Q: The target is bacterial arsenate reductase: MSTLTLYHNPRCSKSRQAMALLDDAGVAYQTRLYLKEPLSAAEIKTLIAQLEGPASALVRTKEADYAASGLSPDSNADAIAKALADYPKLLERPLLSDGKSARIGRPPEQILELI

The starting binder is a nanobody, numbered sequentially along its chain: QVQLVESGGGLVQPGGSLRLSCAASGFSDYETYILAMGWFRQAPGQGLEAVAAIRLIRGSTYYADSVKGRFTISRDNSKNTLYLQMNSLRAEDTAVYYCAASRALIIIPGSGKVYWGQGTLVTVSS

Computed backbone of the complex, before any changes:
């Protein structure tokens, strides 16, 4: 039985929509408020390994912290993990993990692929 | 408006076969999050019994013990039609069969998350 974790920003409408989808589905899940409890670089590396797609998909490049992070389009997974640990606002959301696979919910219903 | 229409019921002898169909219509793009579909049945004087279900995204299936090995739930590639193949039919399979679709992963009768068809009668008799 896999544990579902929703990486959530309550101020983000797509993140709220993802939570509503999980509630409607009737599945148990844990919520990680990643802006209040930032992810470590190790946690982010784990999510990168679980993700279908490039590590860069986890980065919100239009966020103001992007310039401060030193990231570029050529940055590798290690650089991305460090930057997201240092600048939690850069993490793309919503993000759902079942401990083996991860999905970004853009659109929100893509997270339903894990349940 | 979501609508489910069952067909394929009828009279069949013990040991025979029937294939039930459930045509789904009225879904908008937003209602593509229906997560499970299934078949329920109600024999005369009995309560509603879950027969089989399928999770639409992952494809996992459930069968009641009374039908395992005899019934097969499936759906078409378009995902708009649900089927129940019923083989080796017995008198106790006589019932009205209902198609259900649910926004939840588990289909709970009575929930506001479940849509129902009107039913199709299956009679198994000599």
């Amino acid at each position: 039985m896999s544990t579902l974790t929703l990486y959530h920003n309550p101020r983000c409408s797509k993140s709220r929509q993802a939570m509503a989808l999980l509630d409607d589905a009737g599945v148990a899940y844990q919520t990680r408020l990643y802006l209040k409890e930032p992810l470590s670089a190790a946690e982010i590396k784990t999510l990168i390994a679980q993700l279908e797609g490039p590590a860069s998909a986890l980065v919100r490049t239009k966020e103001a912290d992007y310039a401060a992070s030193g990231l570029s389009p050529d940055s590798n997974a290690d650089a991305i993990a460090k930057a997201l640990a240092d600048y939690p606002k850069l993490l793309e959301r919503p993000l759902l993990s079942d401990g083996k696979s991860a999905r970004i919910g853009r659109p929100p219903e893509q997270i339903l692929e894990l349940i | 408006q979501v609508q489910l229409v069952e067909s394929g019921g009828g009279l069949v002898q013990p040991g025979g076969s029937l294939r039930l169909s459930c045509a789904a219509s009225g879904f908008s793009d937003y209602e593509t999050y229906i997560l499970a579909m299934g078949w329920f049945r109600q024999a005369p004087g009995q309560g509603l019994e879950a027969v089989a279900a399928i999770r639409l995204i992952r494809g996992s299936t459930y069968y009641a013990d009374s039908v395992k090995g005899r019934f097969t739930i499936s759906r078409d590639n378009s995902k708009n039609t649900l089927y129940l193949q019923m083989n080796s039919l017995r008198a106790e399979d006589t019932a009205v069969y209902y198609c259900a679709a649910s926004r939840a992963l588990i289909i709970i009768p009575g929930s506001g998350k479940v849509y129902w068809g009107q039913g199709t009668l299956v009679t198994v008799s000599s």

A: All structures and binding outcomes here are predicted from computer models, not measured.

Q: Will changing the binder's leucine 35 to proline and arginine 103 to lysine let it engage the target more strongly?

A: No, less strongly, by prediction. Position 35 is in CDR1 and 103 in CDR3, two of the three binding loops. Proline can distort a backbone, but neither design has a reliable pose, so contacts cannot explain the loss. The start remains the reference, meaning the best design so far.

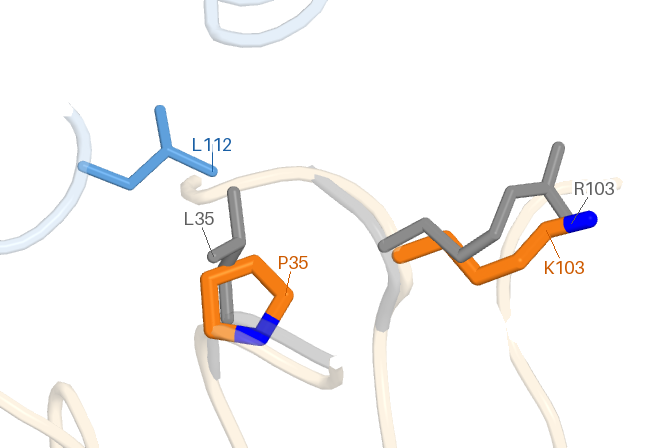
Leucine 35 to proline and arginine 103 to lysine, with target Leu112 and the old binder overlaid on the new pose; old side chains are gray, new ones orange and target residues blue. Only one of the repeated predictions is pictured each time, with dashes for its possible hydrogen bonds; only those that persist from model to model count as bonds in the text.

Q: Does changing arginine 103 to methionine, leucine 105 to tryptophan and lysine 113 to tyrosine make it bind better?

A: No, it is predicted to bind worse. CDR3 loses positive charge and gains bulky rings, but with no dependable placement on the target, the cause is unclear. The changes are dropped.

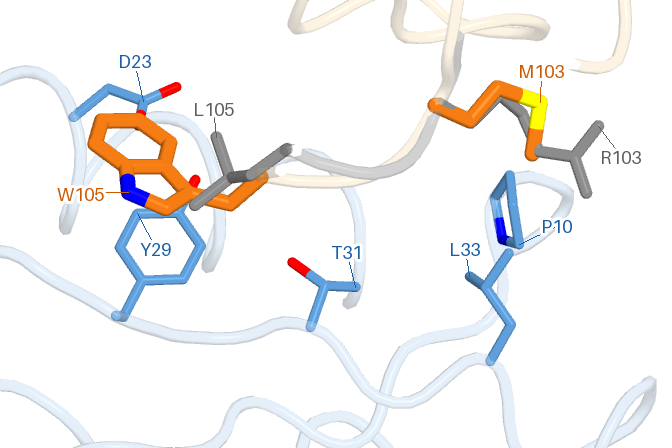
Leucine 105 to tryptophan and arginine 103 to methionine, with target Pro10, Asp23, Tyr29, Thr31 and Leu33 and the old binder overlaid on the new pose.

Q: Gain, loss or no change from tyrosine 33 to arginine with leucine 105 to valine?

A: No change to speak of in predicted binding. CDR1 trades a ring for a charge and a CDR3 side chain shortens, yet the pose remains uncertain. The reference stays.

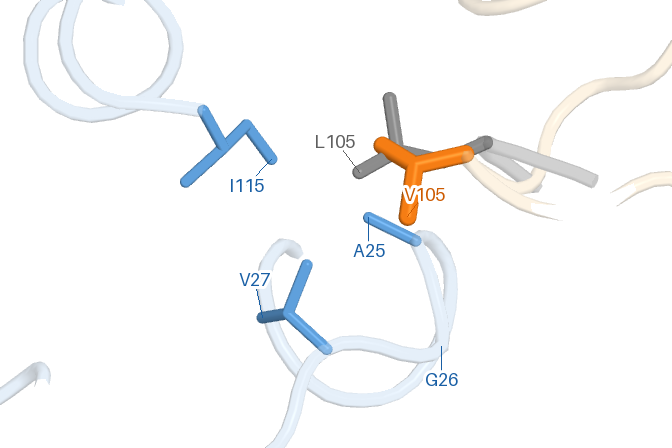
Leucine 105 to valine, with target Ala25, Gly26, Val27 and Ile115.

Q: Is the mutant with leucine 35 to methionine, alanine 104 to phenylalanine and leucine 105 to valine predicted to improve on the reference?

A: No, it is a predicted step backward and is set aside. These CDR1 and CDR3 positions stay hydrophobic while changing shape, and there are no trustworthy contacts to interpret.

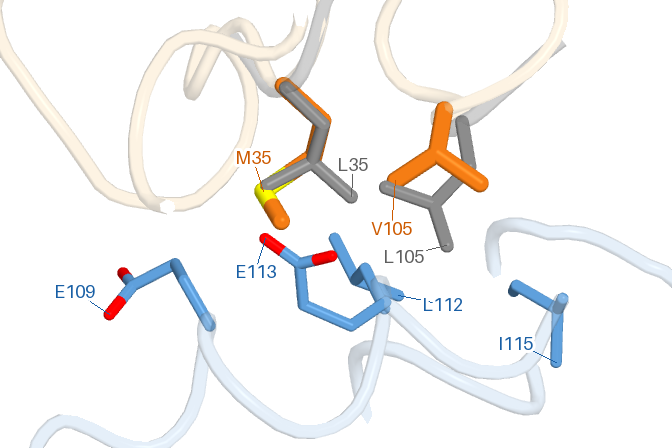
Leucine 105 to valine and leucine 35 to methionine, with target Glu109, Leu112, Glu113 and Ile115 and the old binder overlaid on the new pose.

Q: Are tyrosine 33 to phenylalanine, isoleucine 57 to leucine and alanine 104 to arginine likely to make the binder stickier?

A: No, it is expected to be less sticky. CDR1 loses a hydroxyl, a CDR2 side chain shifts its branch and CDR3 gains a charge. The pose is unresolved, so none can be singled out, and none is kept.

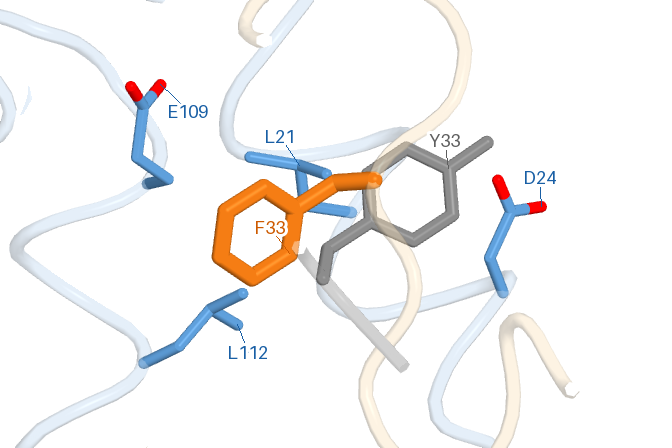
Tyrosine 33 to phenylalanine, with target Leu21, Asp24, Glu109 and Leu112.

Q: Will tyrosine 33 to aspartate, alanine 104 to arginine and leucine 105 to valine let it engage more strongly?

A: No, less strongly in the model. New charges in CDR1 and CDR3 bring no settled pose that could explain why. The start is still the reference.

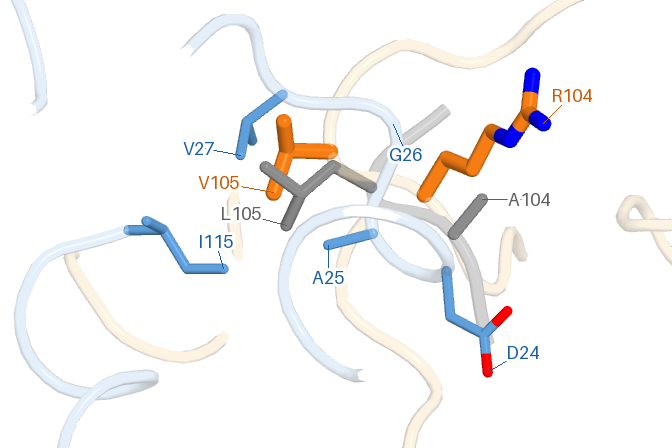
Leucine 105 to valine and alanine 104 to arginine, with target Asp24, Ala25, Gly26, Val27 and Ile115.

Q: Does changing aspartate 29 to glycine and tyrosine 30 to tryptophan make it bind better?

A: Yes, predicted binding goes up greatly, and this mutant becomes the reference. A credible pose now appears, with the binder's Trp30, in CDR1, hydrogen bonding to target Gln17 and resting against Gln17, Ala20 and Leu21. Tryptophan plausibly suits this helical surface because it pairs a broad nonpolar face with an NH donor. The binder's Gly29 makes no lasting contact, though it may help by freeing the loop or removing a charge near an acidic surface. The credit cannot be divided.

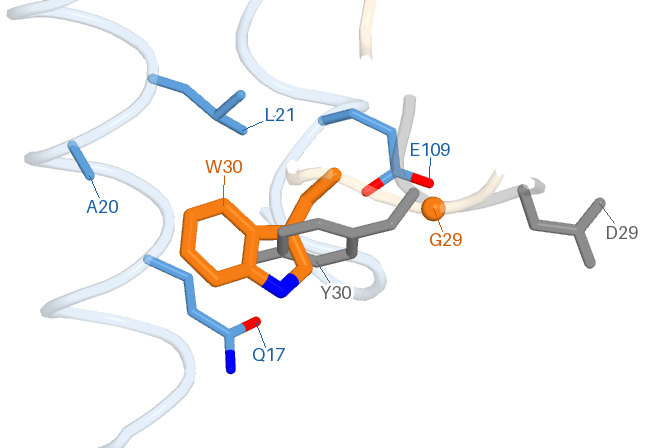
Tyrosine 30 to tryptophan and aspartate 29 to glycine, with target Gln17, Ala20, Leu21 and Glu109 and the old binder overlaid on the new pose.

Q: Gain, loss or no change from tryptophan 30 to tyrosine with isoleucine 106 to valine?

A: A predicted loss, so the reference holds. The binder's Tyr30 still lies against target Gln17 and Leu21, but loses the hydrogen bond and the Ala20 contact. Position 106, in CDR3, has no consistent contact either way, making the smaller ring the likelier cause.

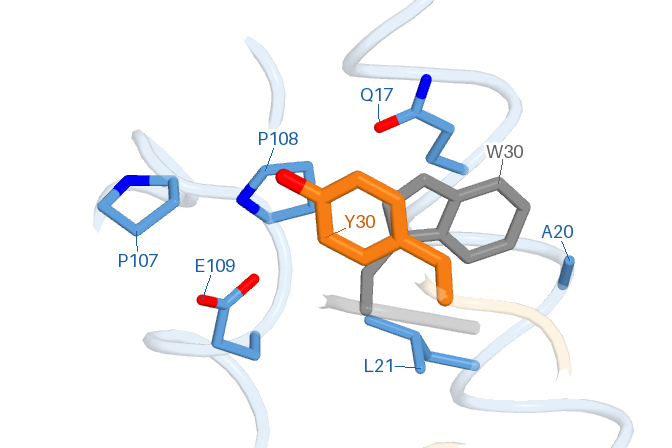
Tryptophan 30 to tyrosine, with target residues including Gln17, Ala20, Leu21 and Glu109.

Q: Is the mutant with arginine 55 to leucine and lysine 113 to alanine predicted to be an improvement?

A: No, it is a large predicted step backward and is discarded. In the reference, CDR3's Lys113 hydrogen bonds to the backbone of target Asp23 and Asp24 and leans on Asp24, while CDR2's Arg55 has no stable contact. The mutant has no reliable pose. Alanine's side chain cannot donate those bonds, so an anchor may be lost, although Arg55 could matter indirectly.

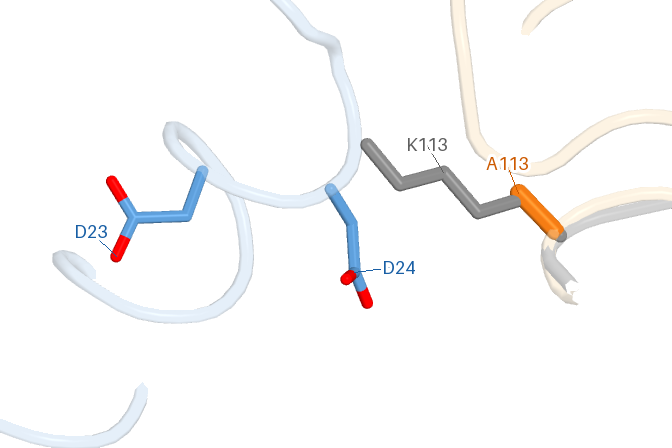
Lysine 113 to alanine, with target Asp23 and Asp24 and the mutant overlaid on the earlier design's pose.

Q: Are glycine 29 to threonine and tryptophan 30 to tyrosine likely to make the binder stickier?

A: No, it is modelled as less sticky, and neither change is kept. Position 29 still forms no regular contact. Tyrosine again touches target Gln17 and Leu21 but gives up Ala20 and the hydrogen bond, which points to the ring without clearing threonine.

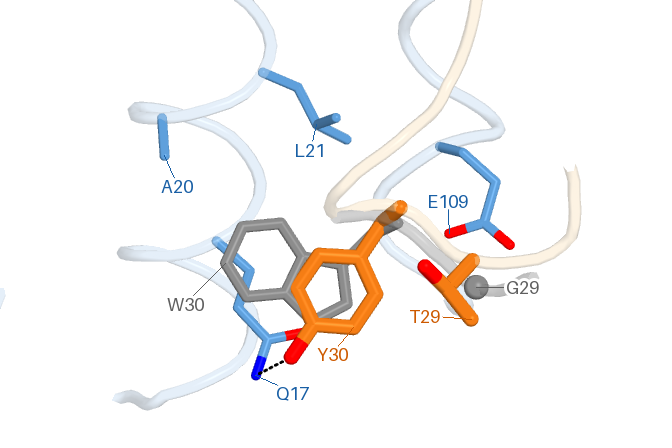
Tryptophan 30 to tyrosine and glycine 29 to threonine, with target Gln17, Ala20, Leu21 and Glu109.

Q: Will isoleucine 57 to leucine and arginine 58 to lysine let it engage more strongly?

A: Yes, more strongly by prediction, and both CDR2 changes enter the reference. The binder's Leu57 sits against target Leu112, as isoleucine does. Its Lys58 keeps arginine's packing and backbone hydrogen bond with target Ile115, but loses the bond to Leu114. Leucine may fit its hydrophobic neighbour better, though the contacts do not really explain the gain.

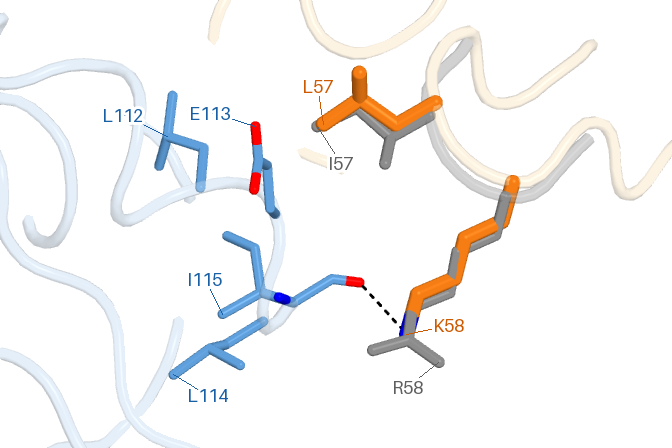
Arginine 58 to lysine and isoleucine 57 to leucine, with target Leu112, Glu113, Leu114 and Ile115.

Q: Does changing tryptophan 30 to tyrosine, lysine 58 to arginine and proline 109 to valine make it bind better?

A: No, computed binding is worse, and the reference stays. The binder's Arg58 extends its backbone hydrogen bonding from target Ile115 to Glu113 and Leu114, while binder position 109, in CDR3, has no persistent contact either way. Tyrosine loses the bond to target Gln17, which may outweigh anything arginine adds.

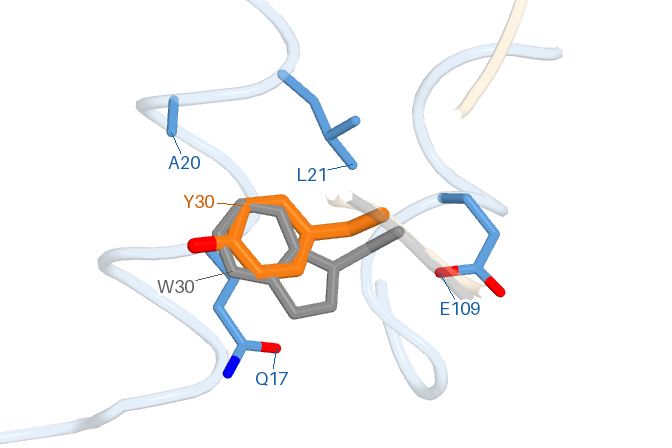
Tryptophan 30 to tyrosine, with target Gln17, Ala20, Leu21 and Glu109.

Q: Gain, loss or no change from tryptophan 30 to phenylalanine with lysine 58 to arginine?

A: A loss in predicted binding, so both are dropped. Arginine makes the same added backbone bonds. Phenylalanine still covers target Gln17 and Leu21, but its ring has no donor for Gln17, suggesting that an aromatic face alone cannot replace tryptophan.

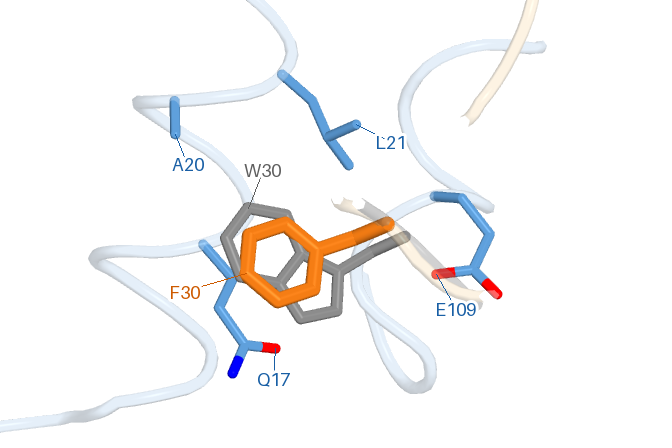
Tryptophan 30 to phenylalanine, with target Gln17, Ala20, Leu21 and Glu109.

Q: Is the mutant with glutamate 31 to arginine, lysine 58 to arginine and arginine 103 to lysine predicted to improve on the reference?

A: Yes, it is a predicted improvement and becomes the reference. The binder's Arg58 bonds to the backbone of target Glu113 and Leu114 as well as Ile115, though packing against Ile115 is lost. Its Lys103 preserves arginine's salt bridge and packing with target Asp24. Position 31, in CDR1, has no steady partner before or after, but turning it positive may suit this acidic site. No change is isolated as the cause.

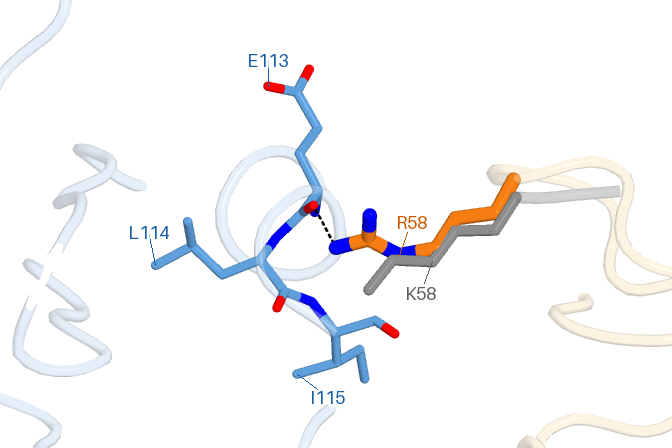
Lysine 58 to arginine, with target Glu113, Leu114 and Ile115.

Q: Are tryptophan 30 to phenylalanine, lysine 103 to arginine and alanine 104 to glycine likely to make the binder stickier?

A: No, it is expected to be far less sticky, and the reference stands. Phenylalanine loses tryptophan's hydrogen bond to target Gln17 and its contact with Glu109. The binder's Ala104 nestles against target Ala25, whereas glycine only grazes Asp24 and Ala25 and may loosen CDR3. These losses seem to dominate, even though the binder's Arg103 keeps the salt bridge to target Asp24 and its Arg31 now pairs with Asp24 too.

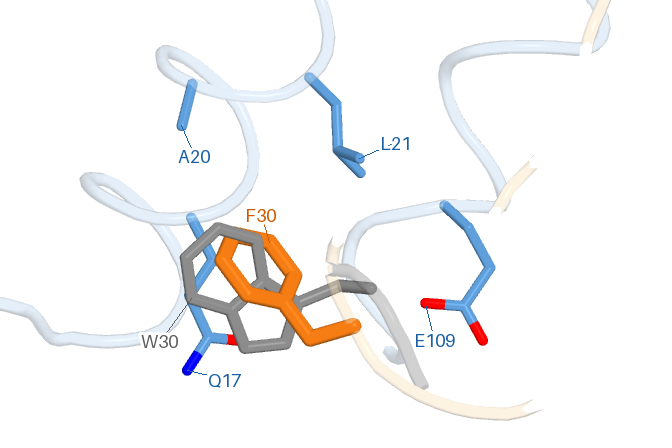
Tryptophan 30 to phenylalanine, shown with target Gln17, Ala20, Leu21 and Glu109.

Q: Which design is best overall?

A: The current reference, which has a confidently modelled interface and is predicted to bind far better than the start. It carries aspartate 29 to glycine, tyrosine 30 to tryptophan, glutamate 31 to arginine, isoleucine 57 to leucine and arginine 103 to lysine.

Its sequence is: QVQLVESGGGLVQPGGSLRLSCAASGFSGWRTYILAMGWFRQAPGQGLEAVAAIRLLRGSTYYADSVKGRFTISRDNSKNTLYLQMNSLRAEDTAVYYCAASKALIIIPGSGKVYWGQGTLVTVSS

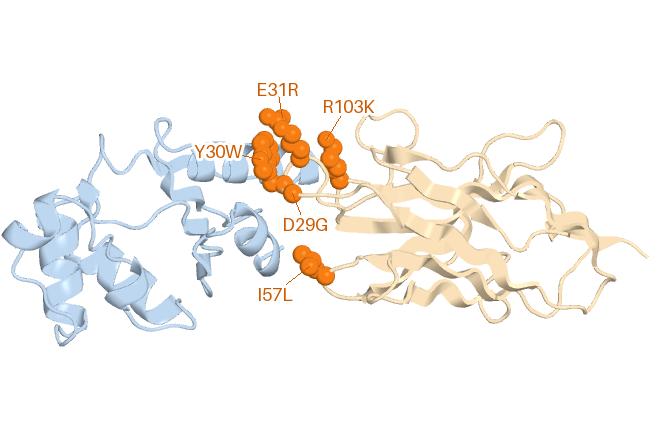
The whole final complex, with the target pale blue, the binder pale orange and side chains that differ from the start as orange spheres.

Q: What does this target want from a binder?

A: The predictions favor tryptophan at binder position 30, bonding to target Gln17 and covering Ala20, Leu21 and Glu109. They favor hydrophobic packing nearby: the binder's Tyr33, Leu35 and Leu57 meet target Leu112, its Ala104 meets target Ala25, and its Leu105 rests on target Ile115 while pairing backbones with Ala25.

They also favor long, positive side chains: binder Lys103 for target Asp24, binder Lys113 for the target backbone at Asp23 and Asp24, and binder Arg58, or possibly lysine, for the backbone at the target's C terminus. Replacing the acidic residues at binder positions 29 and 31 accompanies predicted gains.

They argue against smaller rings at binder position 30, glycine at 104, and removing the binder's Lys113 and Arg55 together. Every mutant combines changes, so each preference is an inference, with Trp30 the best supported.